A two-helix minibinder against a diguanylate cyclase

The starting design is a 63-residue minibinder with two helices, set against a diguanylate cyclase from Gammaproteobacteria. All structures and outcomes described here are computed, and none has been tested at the bench.

Target: MIMADHPQDICPVDHPECEALATLRSLRDENGRLATQVRTDPLTGLFNYRHFRESLQAELERTGRSGQPTALIIIDLDHFKQVNDRWGHEVGNLALRHTAECMHESMRRIDILCRYGGEEFTIIAPATGLAGAVKAAERLRRLLEARPLATGQGTLQLTASLGVAIHTSLHPLTAEAMVKQADAFMYQAKQTGRNRVCHPPLESAAASQVTTDERAALLG

Starting design: MALTPENREEIGLKLRKIFLKRKGLDPDSEEEFQKNLKEVEPFYEEVFEELYEEDLEEKRRNR

The two are predicted to dock like this:
Amino acid sequence: MIMADHPQDICPVDHPECEALATLRSLRDENGRLATQVRTDPLTGLFNYRHFRESLQAELERTGRSGQPTALIIIDLDHFKQVNDRWGHEVGNLALRHTAECMHESMRRIDILCRYGGEEFTIIAPATGLAGAVKAAERLRRLLEARPLATGQGTLQLTASLGVAIHTSLHPLTAEAMVKQADAFMYQAKQTGRNRVCHPPLESAAASQVTTDERAALLG
Amino acid sequence: MALTPENREEIGLKLRKIFLKRKGLDPDSEEEFQKNLKEVEPFYEEVFEELYEEDLEEKRRNR
Repeated sequence: MIMADHPQDICPVDHPECEALATLRSLRDENGRLATQVRTDPLTGLFNYRHFRESLQAELERTGRSGQPTALIIIDLDHFKQVNDRWGHEVGNLALRHTAECMHESMRRIDILCRYGGEEFTIIAPATGLAGAVKAAERLRRLLEARPLATGQGTLQLTASLGVAIHTSLHPLTAEAMVKQADAFMYQAKQTGRNRVCHPPLESAAASQVTTDERAALLG
Repeated sequence: MALTPENREEIGLKLRKIFLKRKGLDPDSEEEFQKNLKEVEPFYEEVFEELYEEDLEEKRRNR
């Protein structure tokens, strides 16, 4: 007695051209694609919280190997609930997209830009010390303040409160501690008047300058 | 010229060699690099701050 082909989902690898095997491969490929799609926020196009967590851990480990610092910036839009209450959720969504655009404009291509939640955003800045991260955060703050959102019903002024944390080989933080520190500084920014960047103290380093010739060799 | 995922390792290695050479140390020594991390990190911070600004200028110019 000769059995017909097994149903698609039951046929194992007994037949090289089995429809069940082809279907299994297709489902595995689609699962891989869907997992990739789960890494971004559909409203803003930024990376989501899941990608942020994985990326932060990876960059902190890279600091351990390379000696290159990693900075974290946490951003919270000022008075965002009032934006939604006064202008409606569609304008609130425009504000979130507008913020993401300002982030892209203010940051390098290598910087990892994420929507952390509702009105909170994060930036992981690889190979960036505290002073450089503070400058970058301030640039974003100023850009957002200087570029009101046109809504079709008027102009909406946005500002943000930002907190900065730094991780170095000599003073390492866990990912959780780094987020906690940056969040605490962002909260301090809110408590001291909003529309500002809060960060650890900046310290002078010993003078160490790359010569013009060395810089050309480094970049060329 | 901008810092990228692809070139940041190369730039890091070049910076390590510059630092060690300035100190009169073997520029290829992993041991000497690790011993000197306290001085390496301020050196890296200064360089990467400059590169950050240049990355942004290049990005804007190429728009």

The binder's N-terminal loop and first helix lie against target R62 and I110 and reach the target's C-terminal helix at E214 and L218. The long second helix runs past the target loops around G67, G129 and L170, continues toward R108 and R139, and forms salt bridges with K135, R139 and R215. Each trial alters the best design so far, the parent sequence, and is compared with it.

Trial 1 combines T4S, L51I and Y52Q. Binder T4, in the opening loop, grazes target I110. On the second helix, L51 brushes target L219, while Y52 lies against target R108, D111, T128 and A136 and hydrogen-bonds to D111. The variant scores far below the parent sequence and has no reliably predicted position on the target. Losing the well-connected tyrosine is the likeliest cause, though the three replacements cannot be separated.

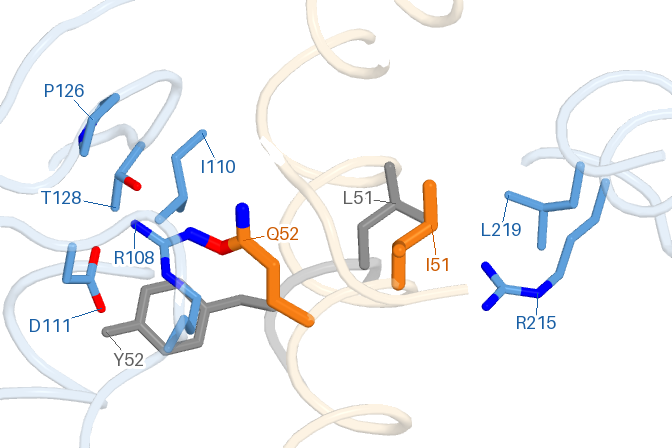
Binder Y52Q and L51I near target R108, D111, T128 and L219, with old side chains in gray, new ones in orange and target residues in blue. Dashes in these pictures mark polar contacts in a single prediction; the description keeps to bonds found in a majority of the models.

Trial 2 makes E41R, Y52L and E53H, all on the second helix. Binder E41 hydrogen-bonds to target T168 and the backbone of S169 and L170, E53 pairs with target R139, and Y52 sits as before. This design also scores far below the parent sequence, with its placement uncertain. A charge reversal, a lost ring and the removal of a salt-bridging acid arrive together, and any could contribute.

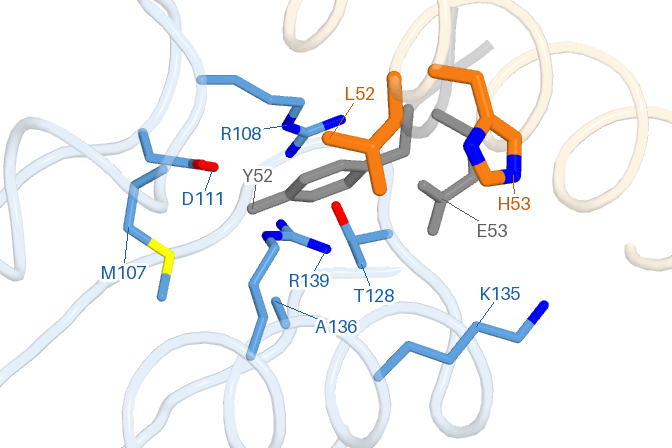
Binder Y52L and E53H with target R108, D111, K135 and R139.

Trial 3 is F33N, early in the second helix, where the phenylalanine rests on target S66. It scores below the parent sequence, and no dependable binding arrangement emerges. Asparagine is small, polar and a poor helix former, so it may cover less of the target or unsettle the binder's own fold.

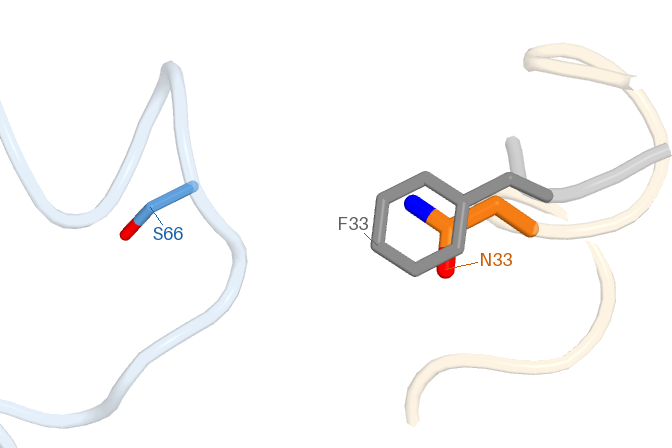
Binder F33N beside target S66.

Trial 4 brings together F33Y, K38R and L51A, at binder positions that touch target S66, L170 and, lightly, L219. The result scores far below the parent sequence, again without a trustworthy placement. The first two replacements are conservative, which casts some suspicion on shrinking the leucine, but none is tested alone.

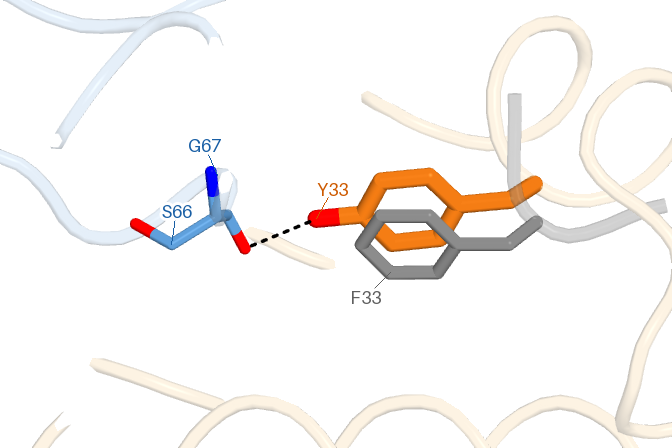
Binder F33Y next to target S66 and G67.

Trial 5 is E49K, which reverses the charge of a second-helix glutamate paired with target K135. The lysine version scores above the parent sequence, and K49 is carried forward. It settles against target G132. Elsewhere, binder R8 gains contact with target P126 and binder E9 with R62 and R65, while binder E41 loses its bond to the S169 backbone. The salt bridge is evidently dispensable. Perhaps lysine's long aliphatic stem suits the surface exposed at the glycine, or the binder as a whole seats a little better.

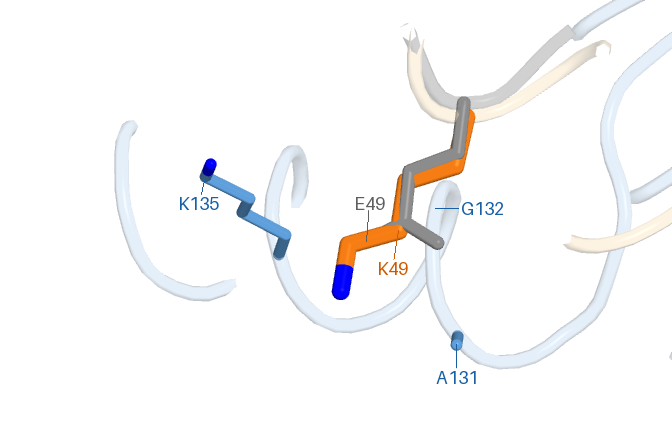
Binder E49K with target A131, G132 and K135.

Trial 6 tests Y52L alone, replacing the ring that lies among target R108, T128 and A136 and bonds to D111. The design scores far below the parent sequence and cannot be placed with confidence. Leucine is hydrophobic but offers neither a flat aromatic face nor a hydroxyl, and this site probably needs one or both. The loss of the tyrosine could by itself account for trials 1 and 2.

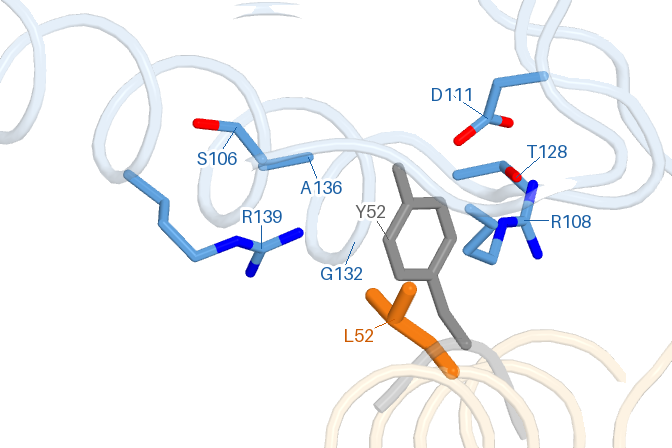
Binder Y52L among target R108, D111, T128 and A136.

Trial 7 changes the binder's last residue with R63N, where the arginine makes only glancing contact with target E105. It scores about level with the parent sequence, so R63 stays. The asparagine hydrogen-bonds to target R109, while binder L56 loses touch with target S106 and binder R60 loses a bond to the E105 backbone. Trading contacts at a presumably mobile chain end seems to matter little.

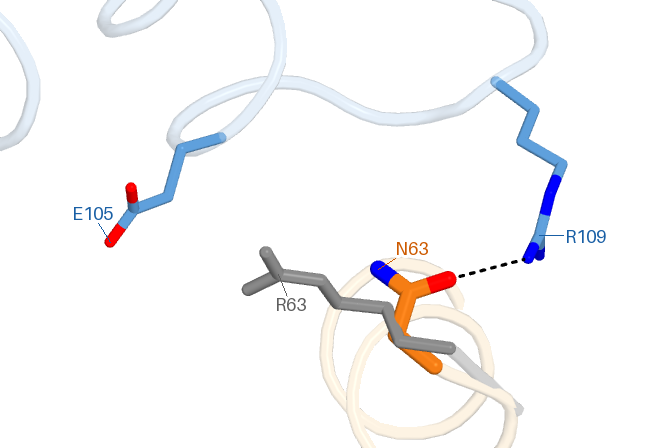
Binder R63N near target E105 and R109.

Trial 8 is E45I, midway along the second helix. In the parent sequence this glutamate nestles against target G129, L130 and A131 and hydrogen-bonds to the backbone of L130, A131 and G132. With isoleucine the design scores far below the parent sequence, and its position becomes uncertain. These target residues begin a helix, where backbone NH groups lack partners. A carboxylate can cap them, whereas a branched hydrocarbon would likely cover them and leave them unsatisfied.

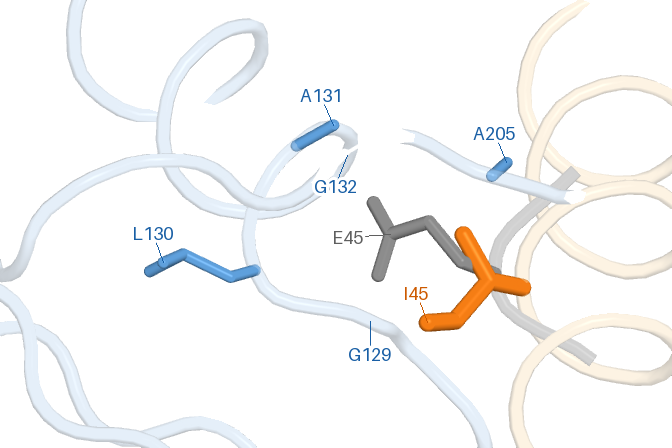
Binder E45I at target G129, L130, A131 and G132.

Trial 9, L51E, puts an acid where the binder's leucine touches target L219. This scores far below the parent sequence. The glutamate forms a salt bridge with target R108, and binder R16 and E46 pick up target contacts, but binder E45 loses its contact with L130 and its bond to A131. A new ion pair apparently cannot repay the loss of a nonpolar side chain here. The isoleucine and alanine variants also fared badly, though in company, so leucine's particular shape may matter too.

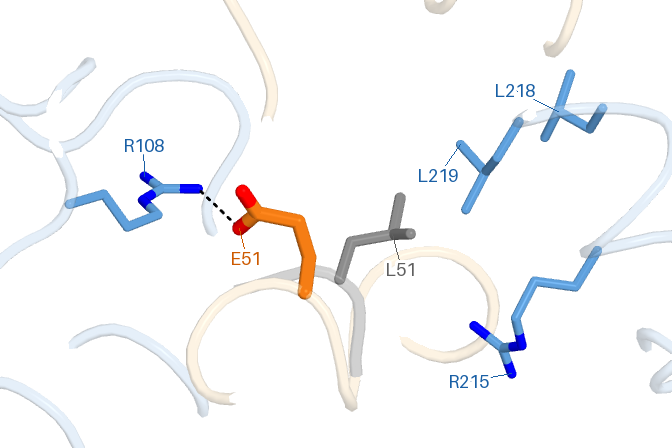
Binder L51E with target R108, R215, L218 and L219.

Trial 10 is L56I, toward the end of the second helix, where the leucine meets target S106, M107 and R139. The design scores above the parent sequence and takes its place. Isoleucine keeps M107 and R139 and exchanges S106 for R108, so its earlier branch may fit better between the arginine stems. The gain comes even though binder E9 loses its salt bridge to target R62 and binder R8 leaves P126.

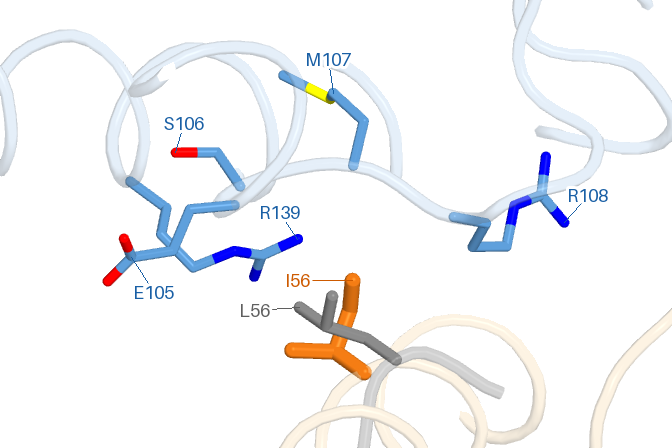
Binder L56I with target S106, M107, R108 and R139.

Trial 11 makes E41V, removing a glutamate that touches and hydrogen-bonds to target T168 and L170. It scores roughly the same as the parent sequence and is not kept. Valine touches only T168. Binder E45 gives up two backbone bonds, while binder R8 and E9 recover their lost contacts. These shifts may offset one another, and the hydrogen bonds at position 41 look optional.

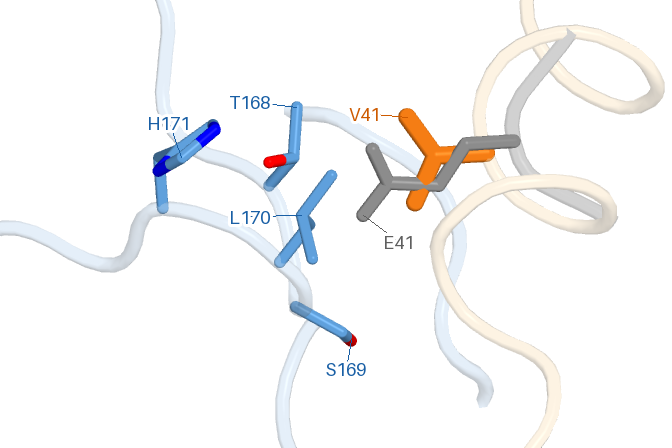
Binder E41V beside target T168, S169 and L170.

In trial 12, Y44I replaces a second-helix tyrosine stretched across target G67, Q68 and P69. The variant scores far below the parent sequence. Isoleucine reaches G67 and Q68 but misses P69. Binder F48 also loses P69, K49 leaves G132 and E45 loses its bond to A131, although binder E9 gains salt bridges. A broad ring suits a glycine- and proline-bearing loop, and it probably steadies the neighbouring turns of the helix.

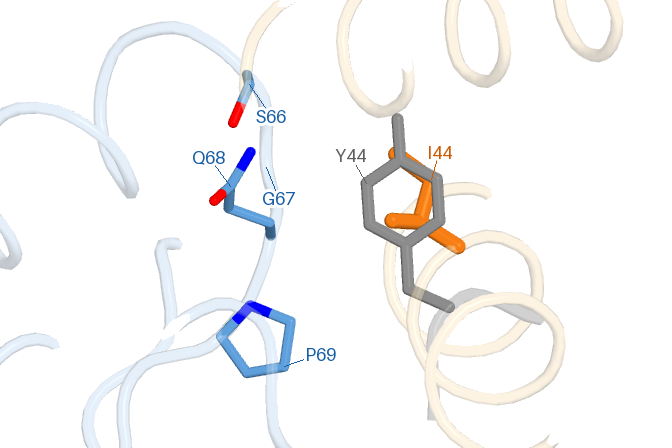
Binder Y44I against target G67, Q68 and P69.

Trial 13, I18V, shortens a first-helix side chain that leans on target E214. It scores below the parent sequence. Valine still touches E214, and binder R8 and L37 even gain target contacts, so the contacts do not explain the drop. The missing carbon may leave slightly looser packing.

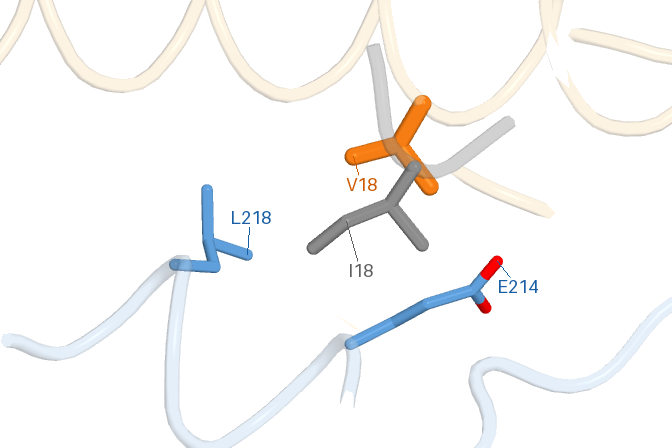
Binder I18V near target E214 and L218.

Trial 14 combines L37M, K38H and E46S on the second helix. Binder L37 and K38 both rest on target L170, and E46 only skims target S208. Together they score above the parent sequence, and all three are carried forward. M37 lies over target S66 and G67, H38 keeps just a faint contact with L170, and S46 sits against S208 and hydrogen-bonds to its backbone. Binder F33 and V40 make contact with target S66 and G67 respectively, and binder E9 again pairs with target R62. Fuller coverage of the G67 loop and the serine's bond are both plausible contributors, but no single replacement can take the credit.

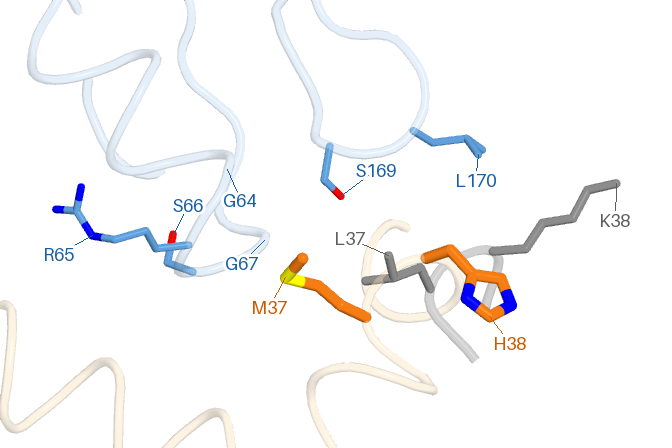
Binder L37M and K38H with target S66, G67, S169 and L170.

Trial 15 makes K14R, E50Q and Y52F. Binder K14, on the first helix, touches target L218, E50 forms a salt bridge with target R215, and Y52 holds its bond to target D111. The combination scores far below the parent sequence. R14 adds a bond to the L218 backbone, and Q50 keeps only a hydrogen bond to R215. F52 touches target R108, A136 and R139 but loses D111 and T128, and binder E53 switches from R139 to K135. The missing hydroxyl is a natural suspect, consistent with the other replacements at 52, though the neutralised E50 or the arginine could share responsibility.

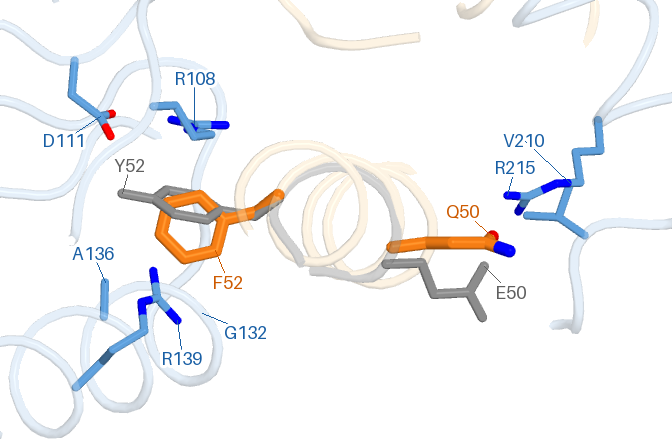
Binder Y52F and E50Q with target R108, D111, A136, R139 and R215.

The best design overall is the one from trial 14, carrying L37M, K38H, E46S, E49K and L56I. It scores far above the starting design, and its interface is predicted with confidence.

Final design: MALTPENREEIGLKLRKIFLKRKGLDPDSEEEFQKNMHEVEPFYESVFKELYEEDIEEKRRNR

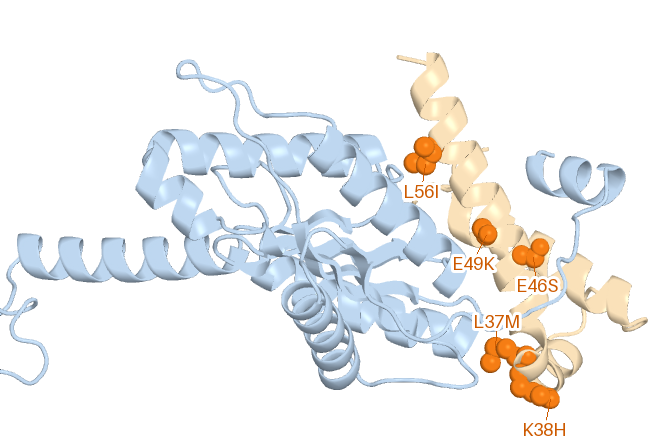
The whole final complex, with the target pale blue, the binder pale orange and side chains that differ from the start as orange spheres.

Against this target, the predictions favor a second helix anchored by three side chains: a tyrosine at 52 reaching target D111 beside R108, an acid at 45 capping the backbone at target L130 and A131, and a broad ring at 44 covering target G67 to P69. Aliphatic substitutes are to be avoided at all three. Around them, the predictions prefer leucine to an acid at binder position 51, phenylalanine to asparagine at 33, isoleucine at 18 and 56, and lysine to glutamate at 49. M37, H38 and S46 are supported only as a set. The binder's acids facing target R139 and R215 are reasonable to keep, though untested singly, while positions 41 and 63 each tolerate a substitution. Extra salt bridges are not expected to strengthen binding if they cost close nonpolar packing or disturb the anchors.